# Mutating a minibinder against a Planctomycetia recombinase

The starting design is a 94-residue helical minibinder, and its target is a recombinase from Planctomycetia, possibly just one domain.

Target: MSLKVVLTHLAEYDLMNAGDWYQERAGGGFKFASRVREALEQVGAMPEIHPVVHADVRRGRIRGYPYLFYYRVRTDRVEVIAILHGRRSDDAWEARL

Starting design: ITEEQRKEIEELVEQLEEIAAEVIASGSDSELARRIKRVVFLAIRAVYLSYATGKIDETSEEEYQKIVSELSEALEEAEELFEEFLEELEEEEQ

Predicted complex (target, then binder):
Amino acid sequence: MSLKVVLTHLAEYDLMNAGDWYQERAGGGFKFASRVREALEQVGAMPEIHPVVHADVRRGRIRGYPYLFYYRVRTDRVEVIAILHGRRSDDAWEARL
Amino acid sequence: ITEEQRKEIEELVEQLEEIAAEVIASGSDSELARRIKRVVFLAIRAVYLSYATGKIDETSEEEYQKIVSELSEALEEAEELFEEFLEELEEEEQ
């Protein structure tokens, strides 16, 4: 049974910022969006596929891009809290907890 | 929306992105080049979040038709401007 996947407001902001960046420089921001979609569908179907990296937060990678996403599994949903470039420090998403 | 309808949106966006990619690759910073990139950017940005999150699958048939109409109009405009852009580049290479 697949869980609904939702993004926090800050995670949505992360996604739009990354998309804008790729669109302006490479003209291919929608390919990034499709890889994000792929990643979210996967964790909706298999919420525990990625390891826990802090408390109840799990971390996956956006395939083909240097971006990581961080999520928590709730009773009724997967909650994505951040989508950040892999060079960002853990402080960037830990502050959102 | 259905999977076929989602793929139609994907195809329209891919065509828009191909035009923008060609303009970016040209290295041109002309007014026409900037206008093409803006038309493409705004059209794609309008559907970006819903597509990436999968929320677009939950849109109504009416909203789907509006999305396709807006992307199609942007693509027509981008294609027309791109033809002018190619003529502009040929003139600059004289």

Binding was never measured: every structure and effect here is a computed prediction.

The binder's second helix lies across a largely helical target surface. Binder Y48 sits among target L15, M16, G19, G29, F30 and A33, while binder V13, E17, I44, V47 and Y51 also meet F30. Salt bridges join binder R45, K55 and D57 to target D20, E12 and R37, respectively.

Each variant is built on and compared with the reference, the best design so far. Mutations always name binder residues.

## F41W/K55I/I56E

Q: Does F41W/K55I/I56E leave predicted binding unchanged?

A: No, it drops sharply. In the reference, binder F41 rests on target D20 and Q23, loop residue K55 pairs with target E12, and I56 grazes target R37. The variant cannot be placed reliably, so added bulk, lost charge pairing and the new acid are all suspects.

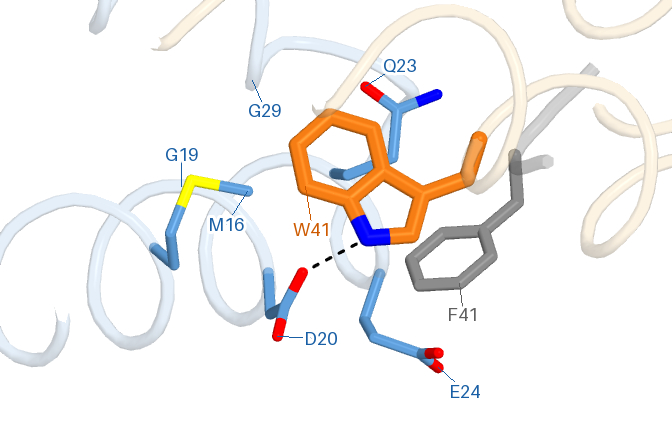
F41W near target D20 and Q23, with the old side chain gray, the new one orange and target residues blue. These views use one predicted model apiece and draw its polar contacts as dashes; a bond that most other predictions lack is treated as absent in the text.

## R45A/L49Q/G54S

Q: Is R45A/L49Q/G54S predicted to bind better, worse or the same?

A: Much worse, with no dependable pose. Alanine cannot keep binder R45's salt bridge to target D20, and glutamine makes L49's contact with target E12 and L15 more polar. Binder G54 only brushed target R37, though serine might strain its loop.

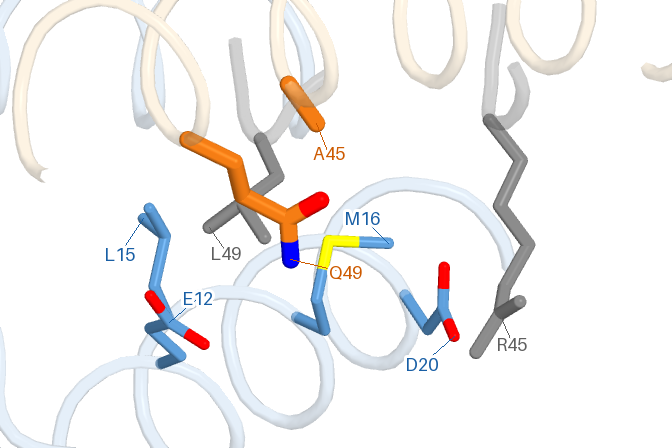
R45A and L49Q with target E12, L15, M16 and D20.

## E17K/I24R/I56L

Q: Is the modelled effect of E17K/I24R/I56L on affinity enhancing, neutral or detrimental?

A: Strongly detrimental, and the placement becomes uncertain. Binder E17 accepted hydrogen bonds from the backbone of target G29 and F30, which lysine cannot do. That is a plausible cause, since binder I24 and I56 made only glancing contact.

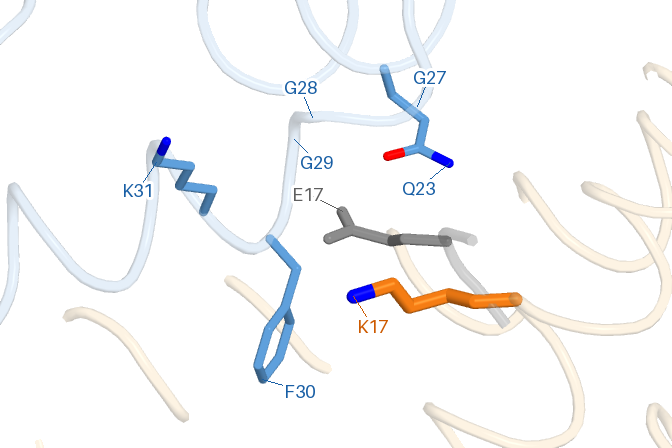
E17K beside target G28, G29 and F30.

## E17N/Y48H/L49M

Q: Is E17N/Y48H/L49M expected to strengthen binding?

A: No, to weaken it. Binder N17 trades the backbone hydrogen bonds for one to target Q23. Binder H48 lacks tyrosine's contacts with target L15, M16, G19 and A33, and its bond to G29. Binder M49 adds contact with target M16, apparently too little to compensate.

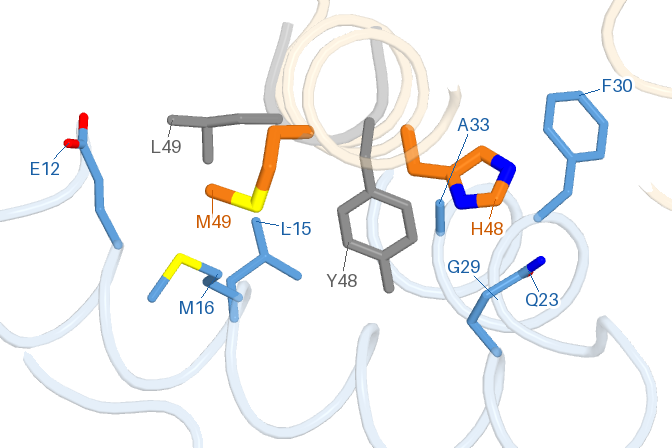
Y48H and L49M with target L15, M16, F30 and A33.

## Y48I/G54E

Q: Does computed binding stay the same with Y48I/G54E?

A: No, it falls. The short, branched I48 of the binder keeps target M16, F30 and A33 but misses L15, G19 and G29. Binder E54 meets target R37 but also approaches E41, a like charge, and binder A52 loses its backbone bond to R37. Either mutation could be responsible.

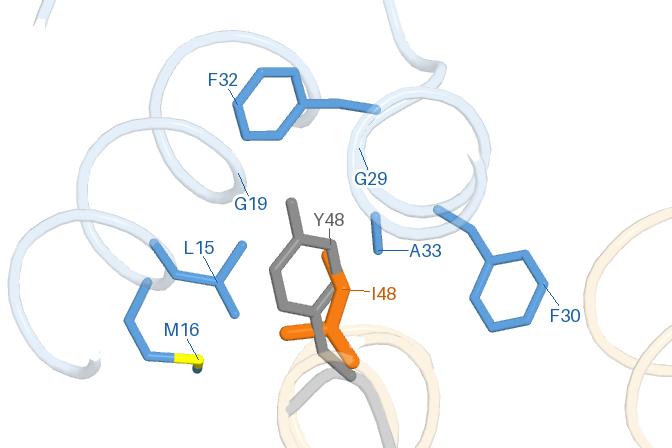
Y48I among target M16, G19, G29, F30 and A33.

## I44N/A52Y

Q: How does I44N/A52Y compare with the reference in predicted binding?

A: It is far worse, and no convincing complex forms. Asparagine puts a polar group where binder I44 lay against target F30. Binder A52 sat close to target L15, A33 and R37, probably leaving no room for tyrosine.

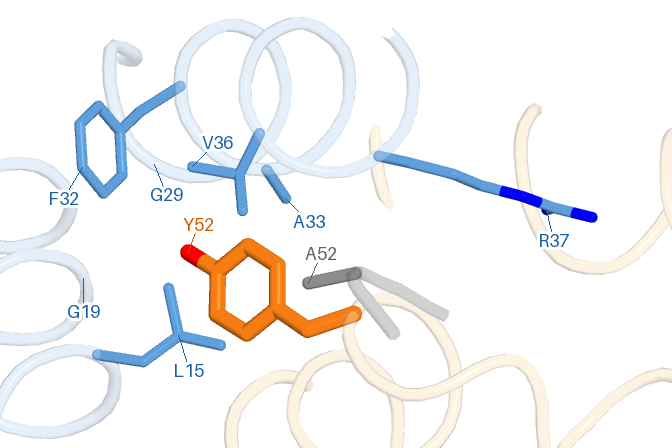
A52Y near target L15, A33 and R37.

## F41N/Y51D

Q: Would you class F41N/Y51D as enhancing, neutral or detrimental for predicted affinity?

A: Highly detrimental. Binder F41 covered target D20 and Q23, and Y51 spanned target F30, A33, S34 and R37. Small polar replacements presumably give up much of that packing, although the pose is too uncertain to check.

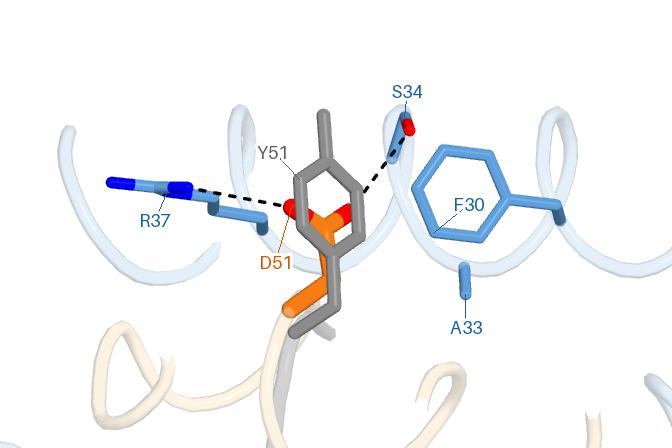
Y51D with target F30, A33, S34 and R37.

## R45N/V47H

Q: Does R45N/V47H strengthen modelled binding?

A: No, binding weakens, and the binder has no trustworthy position. Neutral asparagine cannot replace binder R45's salt bridge to target D20, and histidine is larger and more polar than V47, which touched target F30.

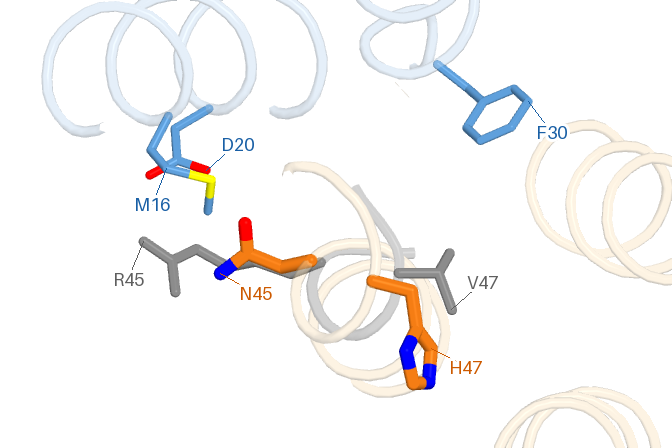
R45N and V47H with target M16, D20 and F30.

## A21Y/R45G

Q: Is binding predicted to be unchanged by A21Y/R45G?

A: No, it falls steeply, leaving the pose unresolved. Glycine removes the binder side chain that met target M16 and D20, and may loosen the second helix. Tyrosine adds bulk where binder A21 just skimmed target A26.

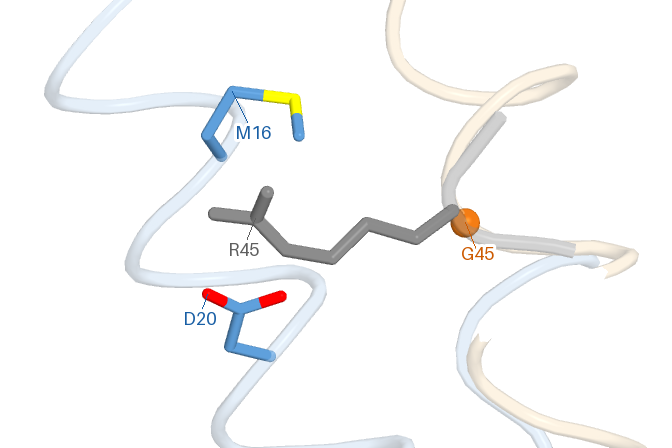
R45G laid onto the reference pose, near target M16 and D20.

## E17D/L42I

Q: Is expected binding better, worse or the same with E17D/L42I?

A: Better, and this becomes the reference. The binder's shorter D17 keeps touching target G28 and hydrogen bonds to Q23 instead of the G29 and F30 backbone. Binder Y48 gains a bond to the backbone of target A33, while L49 leaves target L15. Binder position 42 has no stable target contact either way, but an indirect contribution is possible.

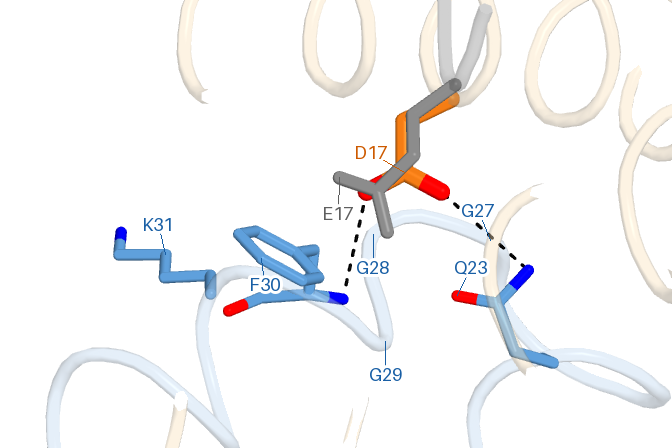
E17D with target Q23, G28, G29 and F30.

## V13G/Y48M

Q: Classify V13G/Y48M for computed affinity: enhancing, neutral or detrimental?

A: Strongly enhancing, and both mutations join the reference. Binder M48 keeps target M16, G19, G29 and A33, giving up L15, F30 and tyrosine's hydrogen bonds. Binder G13 hardly reaches target F30, but E10 and D17 now pack against that ring, and D17 bonds to the backbone of target G29.

Removing valine may let the first helix settle closer, and flexible methionine may fit where histidine and isoleucine seemed not to. Neither mutation is tested alone.

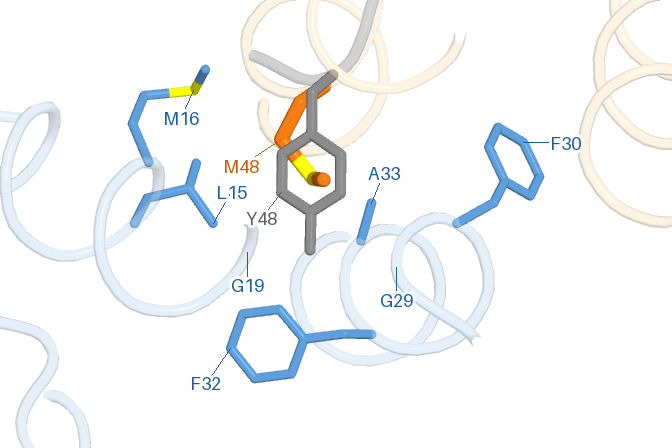
Y48M among target M16, G19, G29 and A33.

## E10W/I44W

Q: Does E10W/I44W tighten predicted binding?

A: No, it becomes far weaker. Binder W10 merely grazes target F30, where glutamate packed. Binder W44 extends beyond isoleucine's partners, target Q23 and F30, to G19, D20 and G29, bonding to G29's backbone. Meanwhile binder M48 loses target G19 and G29, and F41 loses its backbone bond to target Q23. The large ring may be displacing its neighbours.

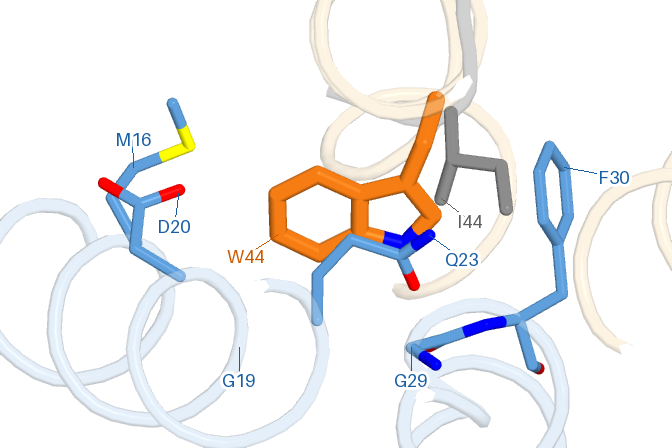
I44W with target G19, D20, Q23, G29 and F30.

## R6A/I44H

Q: Does R6A/I44H leave modelled binding where it was?

A: No, it drops greatly, even though R6A removes a like charge near target R37. Binder H44 reaches target G19 and bonds to the G29 backbone, and the pose shifts. Binder E10 loses target F30, M48 loses target G19, and F41 again loses its bond to target Q23. The resemblance to I44W suggests that rings crowd this spot.

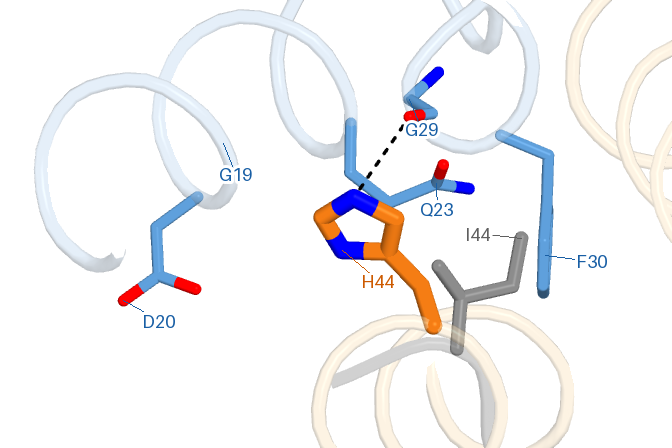
I44H with target G19, Q23, G29 and F30.

## R45L/A52Y

Q: Is R45L/A52Y a better, worse or equal binder in the prediction?

A: Far worse, without a credible pose. Leucine could still touch target M16 but cannot pair with D20. Tyrosine again replaces binder A52, now nestled against target L15, A33 and V36. Both positions have accompanied losses before, so the blame cannot be divided.

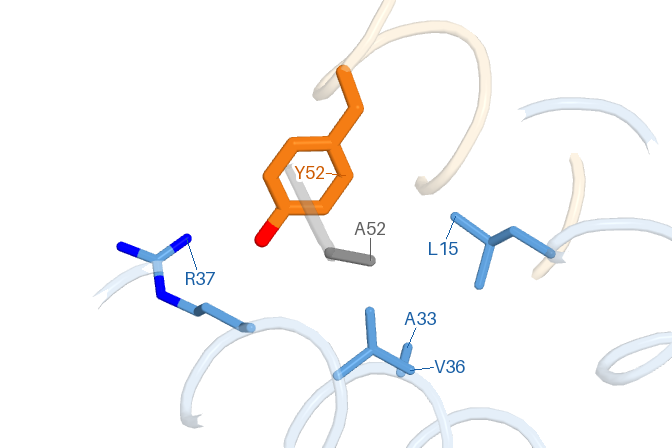
A52Y laid onto the reference pose, near target L15, A33 and V36.

## R6Y/F41D

Q: Is R6Y/F41D expected to be enhancing, neutral or detrimental for affinity?

A: Severely detrimental. Binder Y6 replaces a like charge with packing and a hydrogen bond to target R37. Binder D41 bonds to target Q23 but loses phenylalanine's packing on D20, Q23 and E24, and those two acids may repel it. The binder's D17 bond to target G29 and M48 contact with target A33 also vanish.

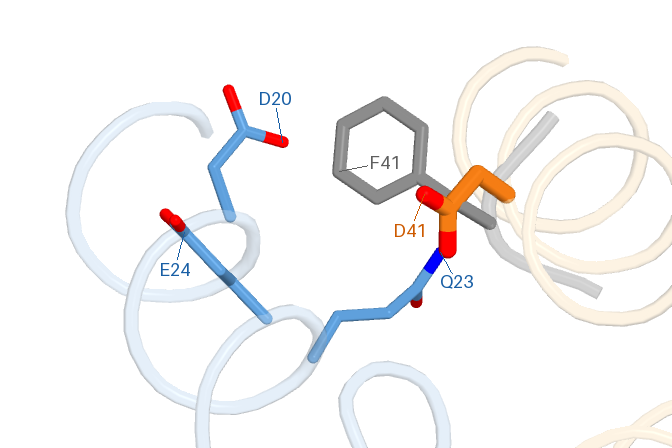
F41D beside target D20, Q23 and E24.

## A20M/E22R/I36V

Q: Does A20M/E22R/I36V strengthen computed binding?

A: Yes, and all three are kept. Binder M20 lightly touches target Q23 and G27, where alanine made no lasting contact. Binder positions 22 and 36 have no persistent target contact before or after, so the contacts do little to explain the gain.

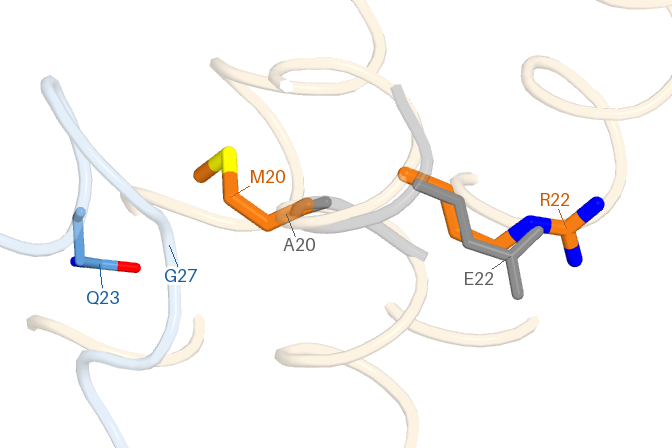
A20M and E22R with target Q23 and G27.

## The final design

The best design carries V13G/E17D/A20M/E22R/I36V/L42I/Y48M. It is predicted to bind far better than the start, with a confidently modelled interface.

Final design: ITEEQRKEIEELGEQLDEIMARVIASGSDSELARRVKRVVFIAIRAVMLSYATGKIDETSEEEYQKIVSELSEALEEAEELFEEFLEELEEEEQ

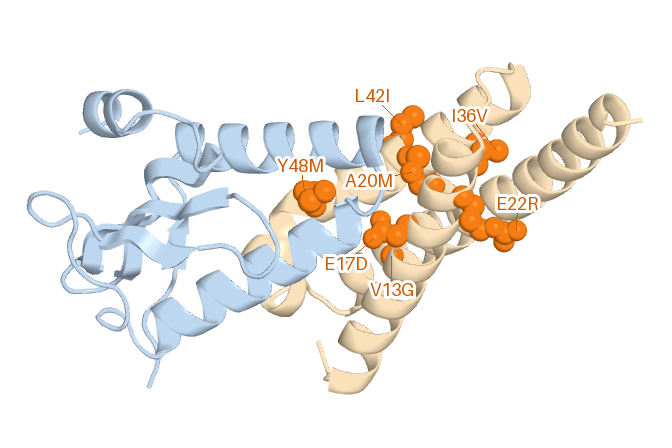
The final complex, with the target pale blue, the binder pale orange and side chains that differ from the start as orange spheres.

## What this target wants

Because the mutations come in groups, these preferences are inferences. The predictions favor surrounding target F30 with binder E10, D17, I44 and Y51. A short acid suits binder position 17, where it finally bonds to the backbone of target G29, F30 and K31. Glycine at binder 13 is favored together with methionine at 48, which lies against target M16, G19, G29 and A33.

Along the binder's second helix, they favor phenylalanine at 41 over target D20, Q23 and E24, a compact hydrophobic residue at 44, and arginine at 45 to pair with target D20. Tyrosine at 51 covers target F30, A33, S34 and R37, while little alanine at 52 fits beside target L15 and V36.

On the binder, the predictions argue against lysine at 17, small polar residues or tryptophan at 41, rings or asparagine at 44, losing arginine at 45, histidine or isoleucine at 48, aspartate at 51 and tyrosine at 52. Extra contacts appear to be no help when they displace the surrounding packing.